Client: The target is acyl-coenzyme A thioesterase THEM4: MLSDDDVKWLETPQPGWSALRLPHMILEDSFVSGDSSGRRLSLRFFRHDPDRSLRAKVIFGPGTQGPPGHAHGGSMAAVLDDAMGGAAWMQGHPVVAAELTARFKTMLPLGARCVVEAWVSAVDGRKVRVAGRLRQGDGDTVFAEGEALFITLDPKKFGVLTSEASRIFSELDEGTS

The starting minibinder is: GEERFRSRRENFAEIFIEMMQRIREVKEKILRKMRSSDDSSESRERLEKQLRKLEKLVRMFQRVFEEDFEDVFNQ

Computed backbone of the complex, before any changes:
Amino acid sequence: MLSDDDVKWLETPQPGWSALRLPHMILEDSFVSGDSSGRRLSLRFFRHDPDRSLRAKVIFGPGTQGPPGHAHGGSMAAVLDDAMGGAAWMQGHPVVAAELTARFKTMLPLGARCVVEAWVSAVDGRKVRVAGRLRQGDGDTVFAEGEALFITLDPKKFGVLTSEASRIFSELDEGTS
Amino acid sequence: GEERFRSRRENFAEIFIEMMQRIREVKEKILRKMRSSDDSSESRERLEKQLRKLEKLVRMFQRVFEEDFEDVFNQ
């Protein structure tokens, strides 16, 4: 269970950050960001306004344990993946992951308040490269670094999808009165 | 309408996010109506039809993601 202080910390942007919504935060049962219990991962996403990179506040709950008292490396990698994907989405690239690399630097104690930083490093056609860093929230310790290759959705397929969605919503609004 | 306005209207990521939010809102509204609805079979059937339309939309999203992934890695 997250304490009230932990929830407040998660929800409070640092100076220069704006609140941000991402598709993986909206889906029910999202593996990384959908746990409201506080047992696993608790995340809030923000935009870093000066450079338009992504920031996330993260608390690793007891259900993320790998080594005794510390977060499983897979949970750290999953957090980096979500944040790096979010950075691409925030820059207007609707993407899915193709490659993920995580480099673990320091053991992450359960309950730690962490910040993820993620930013697009290169764009080449449908390929979007993103980097990330998982660090102590109120300090200089780096727990892990990440690099990823993402692939953008085909604009033609996405345009068809949005057109169909508009039609369905019009039908549902017509039927809800 | 400047460059910022055009970018927002052509930003498919933002459109996708808004659409997913709308799906969630409509789904929650339908589910609330189903919980408050008595055993009227006609009202329940209408709400279930609406849910099926939302599920069809979600399946279309899933297929688009699946197809794009295969296209990239099979080339």
């Amino acid at each position: 269970m997250l304490s009230d202080d932990d929830v407040k910390w998660l929800e409070t942007p640092q100076p220069g950050w704006s609140a941000l919504r991402l598709p993986h935060m909206i889906l029910e049962d999202s593996f990384v960001s959908g746990d409201s219990s506080g047992r696993r991962l608790s995340l809030r996403f923000f935009r870093h306004d000066p450079d338009r990179s992504l920031r996330a506040k993260v608390i690793f709950g007891p259900g993320t344990q790998g080594p005794p008292g510390h977060a499983h490396g897979g949970s750290m990698a999953a957090v980096l993946d979500d944040a790096m994907g979010g950075a691409a989405w925030m820059q207007g690239h609707p993407v899915v992951a193709a490659e993920l690399t995580a480099r673990f630097k320091t053991m992450l104690p359960l309950g730690a308040r962490c910040v993820v930083e993620a930013w697009v490093s290169a764009v080449d056609g449908r390929k979007v490269r993103v980097a990330g860093r998982l660090r102590q929230g109120d300090g200089d310790t780096v727990f892990a670094e990440g690099e990823a290759l993402f692939i953008t959705l085909d604009p033609k397929k996405f345009g068809v999808l949005t057109s169909e969605a508009s039609r369905i919503f019009s039908e549902l609004d017509e039927g809800t009165s | 309408g400047e460059e910022r306005f055009r970018s927002r209207r052509e930003n498919f990521a933002e459109i996708f996010i808004e659409m997913m939010q709308r799906i969630r809102e409509v789904k929650e509204k339908i589910l609330r109506k189903m919980r408050s609805s008595d055993d009227s079979s006609e009202s329940r059937e209408r709400l279930e039809k609406q849910l099926r339309k939302l599920e069809k939309l979600v399946r279309m999203f899933q297929r688009v993601f699946e197809e794009d992934f295969e296209d990239v890695f099979n080339q």

Consultant: All structures and binding outcomes here are computed predictions, with no measurements behind them.

Client: What does the binder replacement Val72Glu do in the first trial?

Consultant: Val72, on the binder's third helix, rests against target Ile151. With glutamate, predicted affinity rises, making this the baseline. Glu72 forms a salt bridge with target Arg126, which probably outweighs the small hydrophobic contact it gives up.

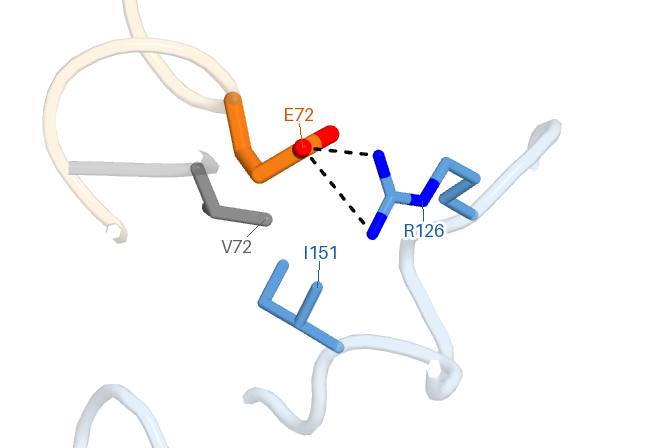
Val72Glu, with the old side chain gray, the new one orange, and target Arg126 and Ile151 blue. The close-ups each come from a single predicted structure, whose polar contacts are dashed; only those that persist from model to model count as bonds in the text.

Client: What about Phe12Met/Ile15Thr/Arg22Lys, on the second helix?

Consultant: Phe12 touches target Pro94 and Phe158, Ile15 shares Phe158, and Arg22 meets target Phe169 and pairs with Asp173. The combination is predicted to stabilize the complex and is carried forward. Met12 adds target Leu153, and binder Ala13 gains a backbone hydrogen bond to target Gly92, although Lys22 lacks the salt bridge. Flexible methionine may let the helix settle better, but no replacement can be credited alone.

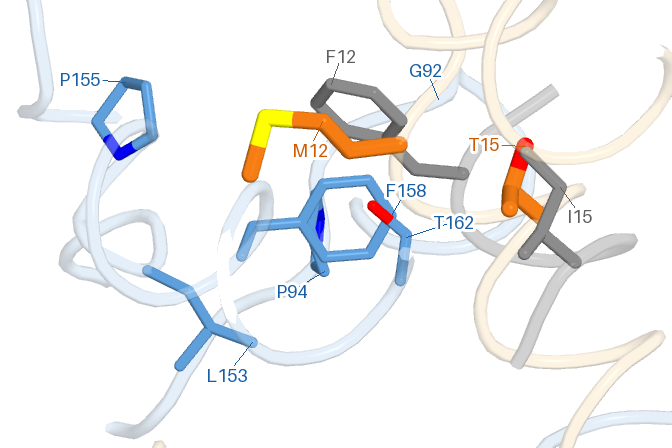
Phe12Met and Ile15Thr near target Pro94, Leu153 and Phe158.

Client: And Ile17Val?

Consultant: Ile17 lies against target Pro23 and Trp89. Predicted affinity is essentially unchanged, so the baseline stays. The shorter valine keeps only Pro23, suggesting that reaching Trp89 from here adds little.

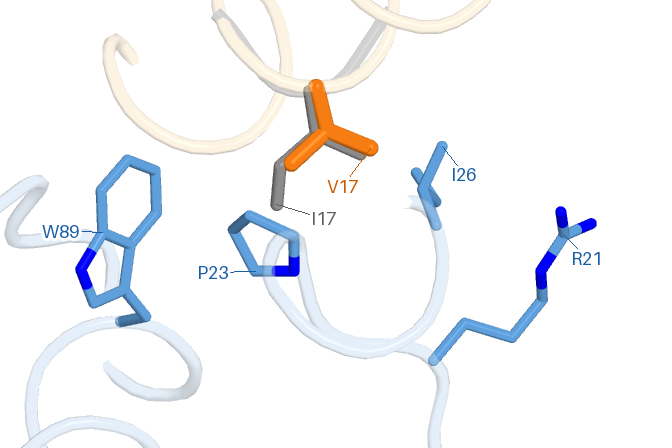
Ile17Val beside target Pro23 and Trp89.

Client: How does Phe16Val/Val58Phe/Phe73Val fare?

Consultant: Phe16 sits among target Trp89, Leu153, Phe158 and Leu161; Phe73 covers target Ala98, Glu99 and Leu149; Val58 has no consistent partner. Predicted affinity falls, and the set is dropped. The binder shifts, with Val16 touching only target Phe158, Val73 moving to target Ile151, and Phe58 unengaged. Losing two interface rings is the likely cost.

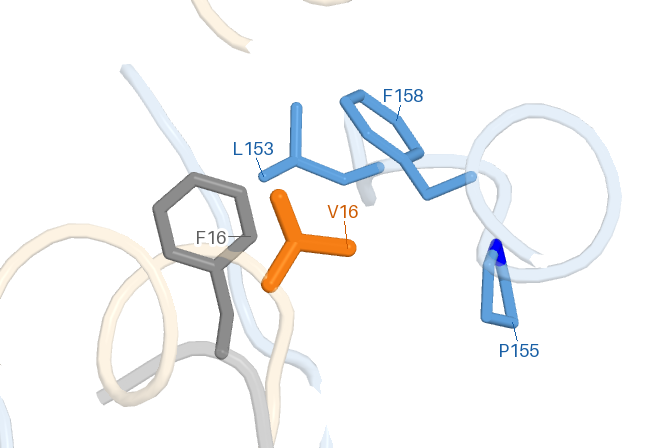
Phe16Val near target Leu153, Pro155 and Phe158, with the old binder laid onto the new pose.

Client: What happens with Ala13Gly/Met19Ile/Arg24Lys/Lys29Glu?

Consultant: Ala13 nestles against target Trp89 and the Gly92 to Pro94 loop, and Met19 against target Phe158, Leu161 and Thr162. Arg24 grazes target Met25, and Lys29 reaches target Thr176. Predicted affinity holds level, as does the baseline. Gly13 retains just the backbone hydrogen bond and Glu29 disengages, while Ile19 finds target Ala165 and Lys24 target Ile26. Gains and losses may cancel.

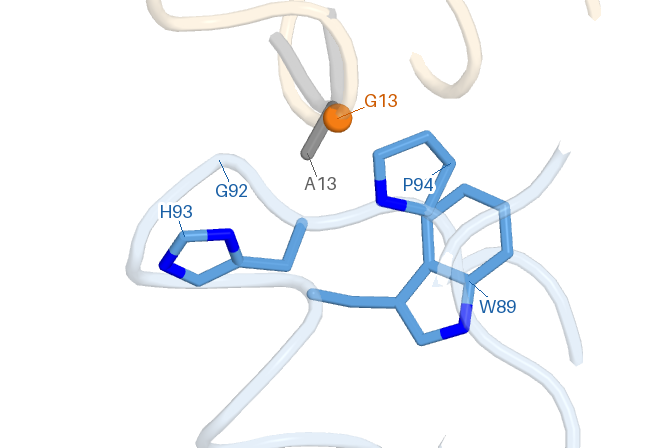
Ala13Gly beside target Trp89, Gly92, His93 and Pro94.

Client: And Asn11Ala/Lys33His/Leu54Gln?

Consultant: Asn11 and Lys33 only brush target Gly92 and Thr176, respectively, while Leu54 leans on target Leu172. This set is predicted to destabilize the complex severely and is discarded. The binder cannot be placed reliably, so its new contacts are unknown. Polar glutamine at a leucine pairing is a plausible, unproven cause.

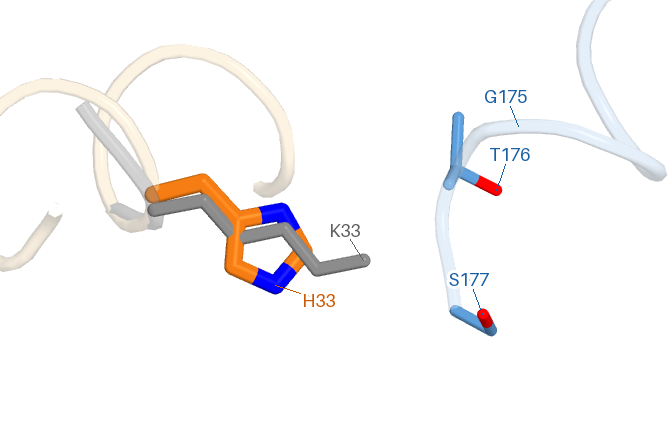
Lys33His near target Gly175, Thr176 and Ser177, with the variant laid onto the earlier pose.

Client: What does Phe16Ile/Ile17Leu/Val26Leu do?

Consultant: Phe16 occupies the target's Trp89 and Phe158 patch, Ile17 touches target Pro23 and Trp89, and Val26 scarcely reaches target Leu172. Predicted affinity stays about the same, and the baseline stands. Ile16 still meets both aromatic residues, Leu17 contacts target Leu22 and Pro23, and Leu26 engages target Phe169 and Leu172. Extra hydrophobic contact may offset the missing ring.

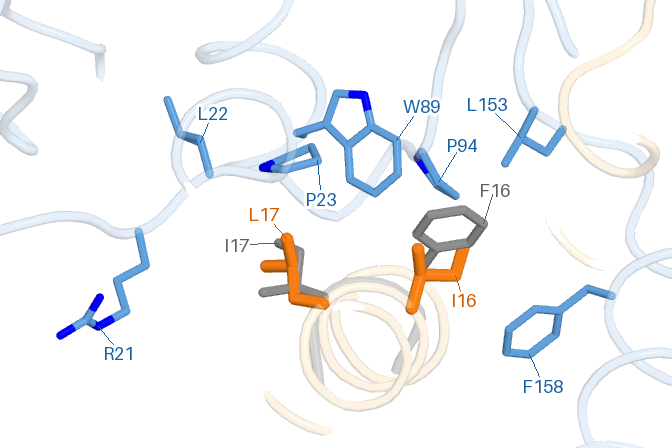
Phe16Ile and Ile17Leu among target Leu22, Pro23, Trp89 and Phe158.

Client: How about Phe16Gln/Leu57Asn/Val58Ile?

Consultant: Phe16 fills that same patch, Leu57 fits against target Ala165, Ile168 and Phe169, and Val58 makes no lasting contact. Predicted affinity falls sharply, so none is kept. No dependable bound arrangement emerges. Putting amides against two hydrophobic surfaces probably strips them of water without offering hydrogen bonds in return.

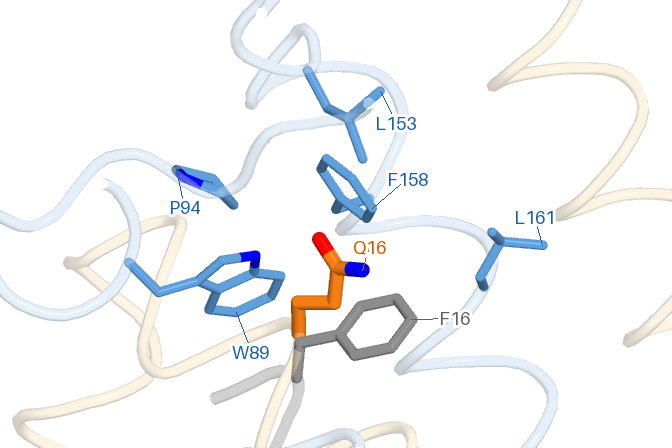
Phe16Gln with target Trp89, Leu153, Phe158 and Leu161.

Client: And the trial with Ile17Arg/Met60Ile/Phe69Met?

Consultant: Ile17 contacts target Pro23 and Trp89, Met60 target Glu164, and Phe69 the target's strand residues Val96, Ala98 and Ile151. These replacements are predicted to destabilize the complex and are left behind. Ile60 adds target Leu161 and Ala165, but Arg17 merely skims the surface and Met69 keeps only Val96. Those losses probably dominate.

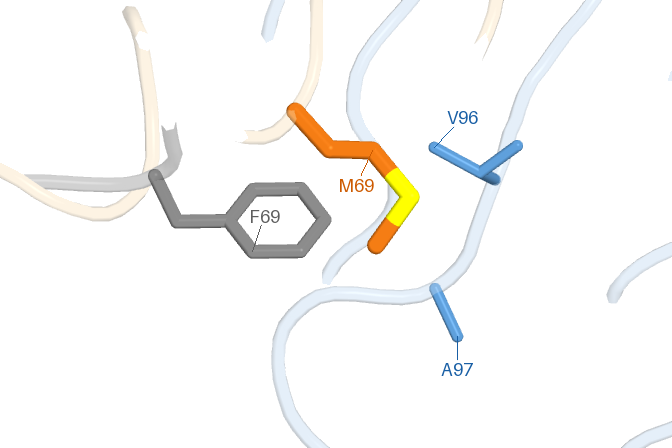
Phe69Met near target Val96 and Ala97, with the old binder laid onto the new pose.

Client: What about Phe61Val?

Consultant: Phe61, on the third helix, touches target Leu161. Predicted affinity rises, and valine joins the baseline. It keeps that contact, while binder Met19 gains target Ala165. A smaller side chain may ease crowding, though the contacts do not clearly explain the gain.

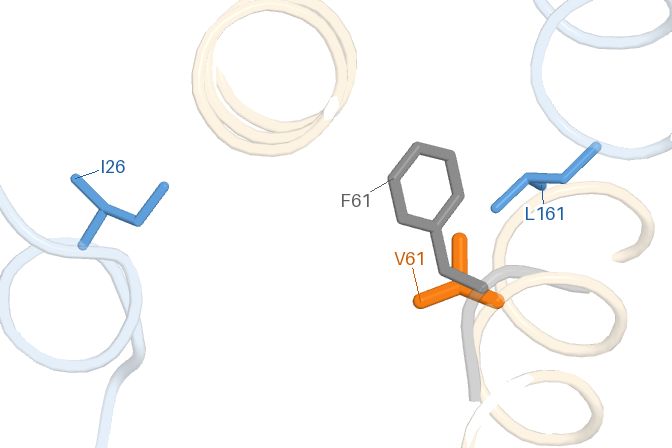
Phe61Val near target Ile26 and Leu161.

Client: And Gly1Ser?

Consultant: Gly1, at the binder's tip, has no regular target partner. Predicted affinity hardly moves, so glycine stays. Serine finds no partner either, which probably explains it.

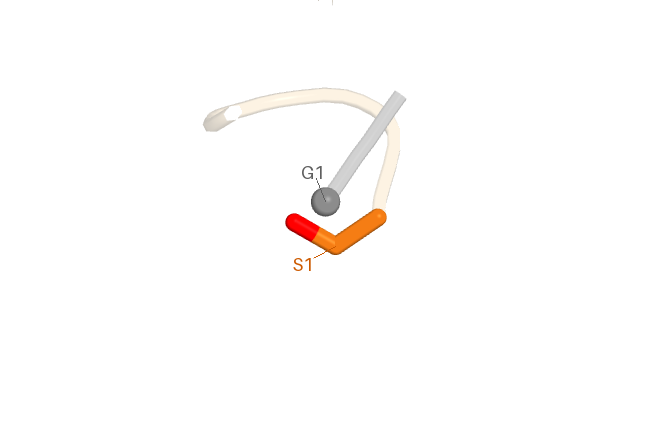
Gly1Ser, with no target residue close enough to draw.

Client: What does Phe16Val do by itself?

Consultant: Phe16 now touches target Pro23, Trp89 and Phe158. Valine is predicted to destabilize the complex and is not adopted. It loses Pro23, and although it reaches both aromatic residues, it probably fills the space between them less fully.

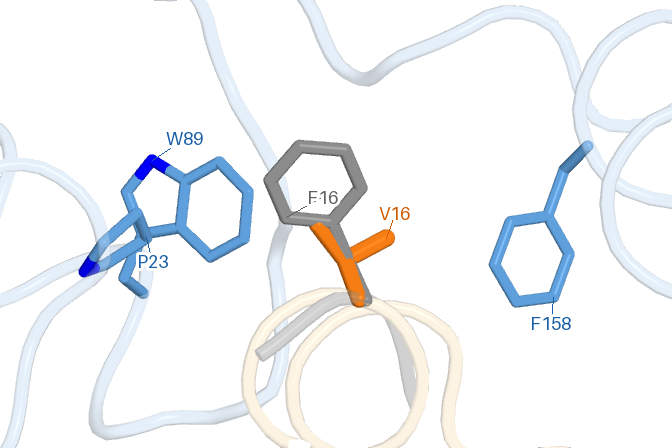
Phe16Val among target Pro23, Trp89 and Phe158.

Client: How does Ala13Asn/Thr15Asn/Lys22Asn/Glu66Tyr turn out?

Consultant: Ala13 abuts target Trp89 and Gly92, and Thr15 target Phe158. Lys22 touches target Phe169 and now pairs with Asp173, while Glu66 has a backbone hydrogen bond to target Lys157. Predicted affinity falls steeply, leaving the baseline in place. Asn13 gains a hydrogen bond to the Trp89 backbone, but Asn15 leaves Phe158, Asn22 has no salt bridge, and Tyr66 disengages. The losses may add up, though none is isolated.

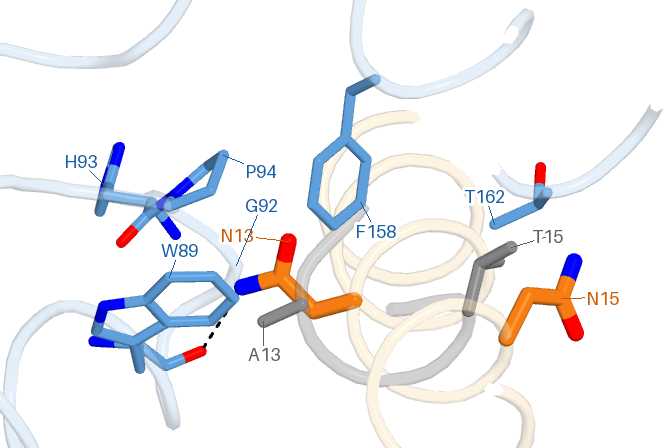
Ala13Asn and Thr15Asn near target Trp89, Gly92, Phe158 and Thr162.

Client: And Gly1Ser/Glu2Gly/Ile17Phe/Asp68Ser?

Consultant: In this baseline only Ile17 of the four has steady partners, target Leu22 and Pro23. The set is predicted to stabilize the complex and becomes the baseline. Phe17 lies against target Arg21 and Ile26. Ser68 touches target Leu153 and makes backbone-mediated hydrogen bonds with target Arg126 and Asp154. Neutral serine may approach Asp154 more easily than aspartate does, but the new ring could also contribute.

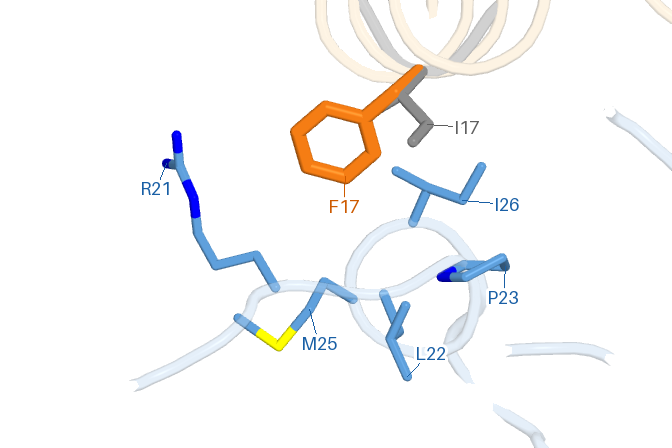
Ile17Phe beside target Arg21, Leu22, Pro23 and Ile26.

Client: What happens with Val64Asp?

Consultant: Val64 is tucked among target Leu153, Lys157 and Leu161. Aspartate is predicted to destabilize the complex greatly, so valine remains. Asp64 loses both leucines and touches Lys157 without forming a salt bridge. This hydrophobic site apparently cannot pay for burying a charge.

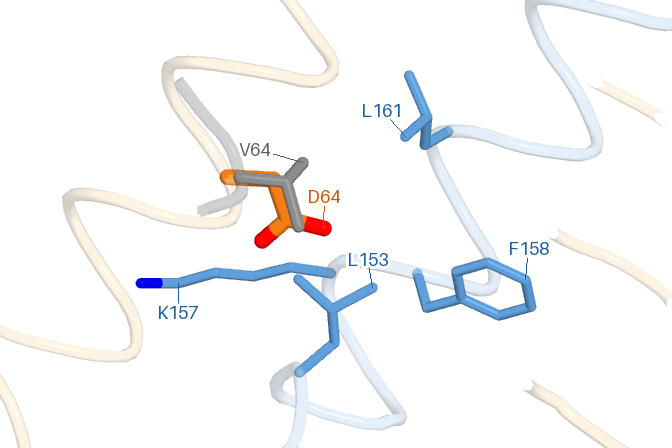
Val64Asp among target Leu153, Lys157 and Leu161.

Client: How about Phe16Ile/Lys22Ala/Met60Leu/Ser68Thr?

Consultant: Phe16 meets target Trp89 and Phe158, Lys22 target Phe169, Met60 target Leu161 and Glu164, and Ser68 target Arg126, Leu153 and Asp154. Predicted affinity falls, and the baseline holds. Ile16 and Ala22 keep those partners, but Leu60 loses Leu161, and Thr68 moves toward target Val96 and Ile151, giving up the Asp154 hydrogen bond. Binder Glu72 and Lys56 also lose their salt bridges, so weakened polar contacts may be partly responsible.

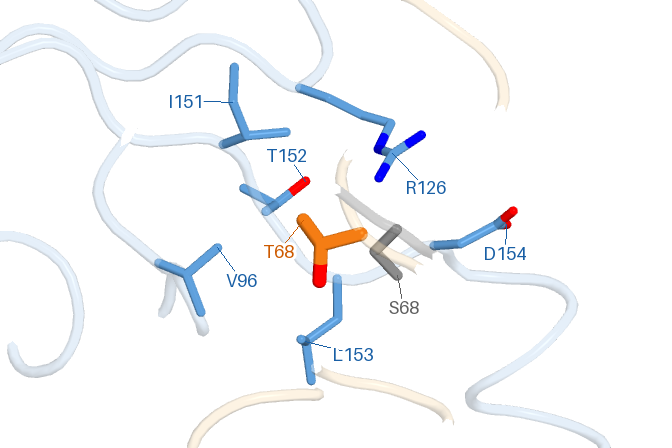
Ser68Thr near target Val96, Arg126, Ile151 and Asp154.

Client: And Ile23Thr/Leu54Ala/Glu72Leu?

Consultant: Ile23 touches target Phe169, Leu54 meets target Leu172, and Glu72 pairs with target Arg126 beside Lys127 and Ile151. Together they are predicted to destabilize the complex and are set aside. Thr23 retains its partner, but Ala54 loses contact and Leu72 keeps only Lys127 and Ile151. Both the missing leucine contact and the missing salt bridge could matter.

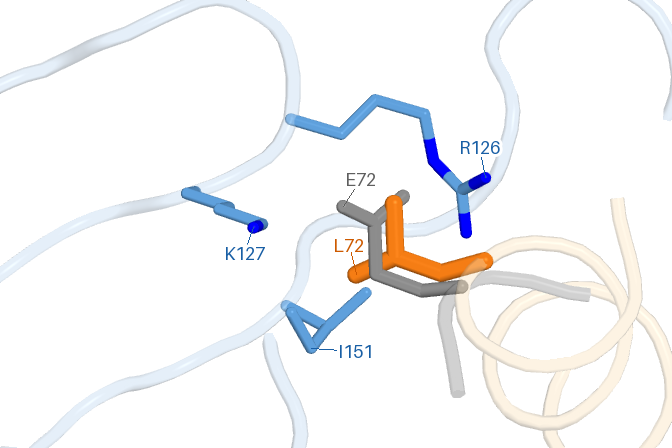
Glu72Leu beside target Arg126, Lys127 and Ile151.

Client: What does Ile23Ser/Arg24Trp/Phe65Thr/Ser68Tyr do?

Consultant: Ile23 rests on target Phe169, Arg24 brushes target Ile26 and Glu28, Phe65 spans target Trp89, Val96 and Leu153, and Ser68 bonds with target Arg126 and Asp154. Predicted affinity falls heavily, and the set is rejected. The placement is too uncertain to read contacts from. Two hydrophobic residues become small and polar, and tyrosine may crowd the serine site, so several causes are possible.

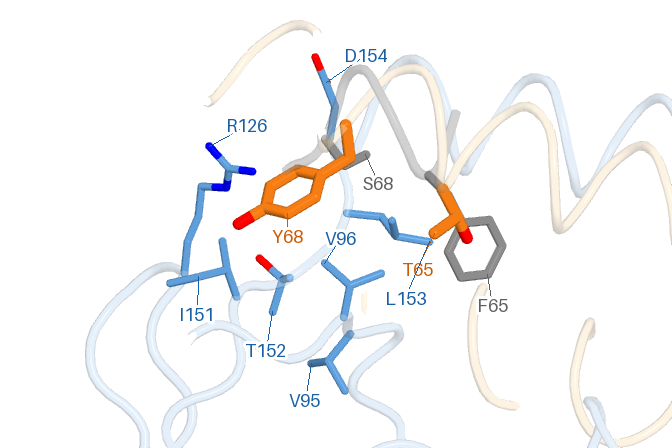
Ser68Tyr and Phe65Thr near target Val96, Arg126, Leu153 and Asp154.

Client: Which design is best overall?

Consultant: The one carrying Gly1Ser/Glu2Gly/Phe12Met/Ile15Thr/Ile17Phe/Arg22Lys/Phe61Val/Asp68Ser/Val72Glu, with predicted affinity far above the start: SGERFRSRRENMAETFFEMMQKIREVKEKILRKMRSSDDSSESRERLEKQLRKLEKLVRMVQRVFEESFEDEFNQ

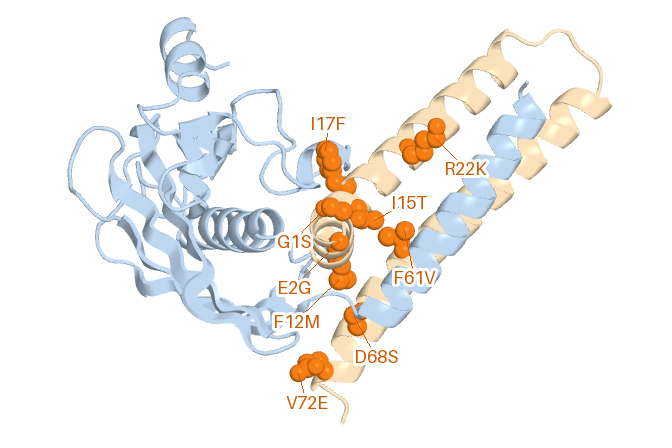
The final complex, with the target pale blue, the binder pale orange, and side chains that differ from the start as orange spheres.

Client: What does this target want from a binder?

Consultant: The predictions favor a hydrophobic face across two helices. Binder Met12, Phe16, Val64 and Phe65 cover the target patch formed by Trp89, Leu153, Phe158 and Leu161. Binder Ile23, Leu54 and Leu57 hold the target helix around Phe169 and Leu172, while binder Phe69 and Phe73 cover the strands near target Ala98. Single replacements give the clearest guidance: phenylalanine over valine at 16, valine over phenylalanine at 61, and valine over aspartate at 64.

At the edge, they favor glutamate at binder position 72, facing target Arg126. Small, hydrogen-bonding serine at 68 and an aromatic ring at 17 also look useful, though that evidence comes from combined replacements. They disfavor polar or charged side chains in the hydrophobic core, and shrinking the residues that fill it to the point of losing their partners.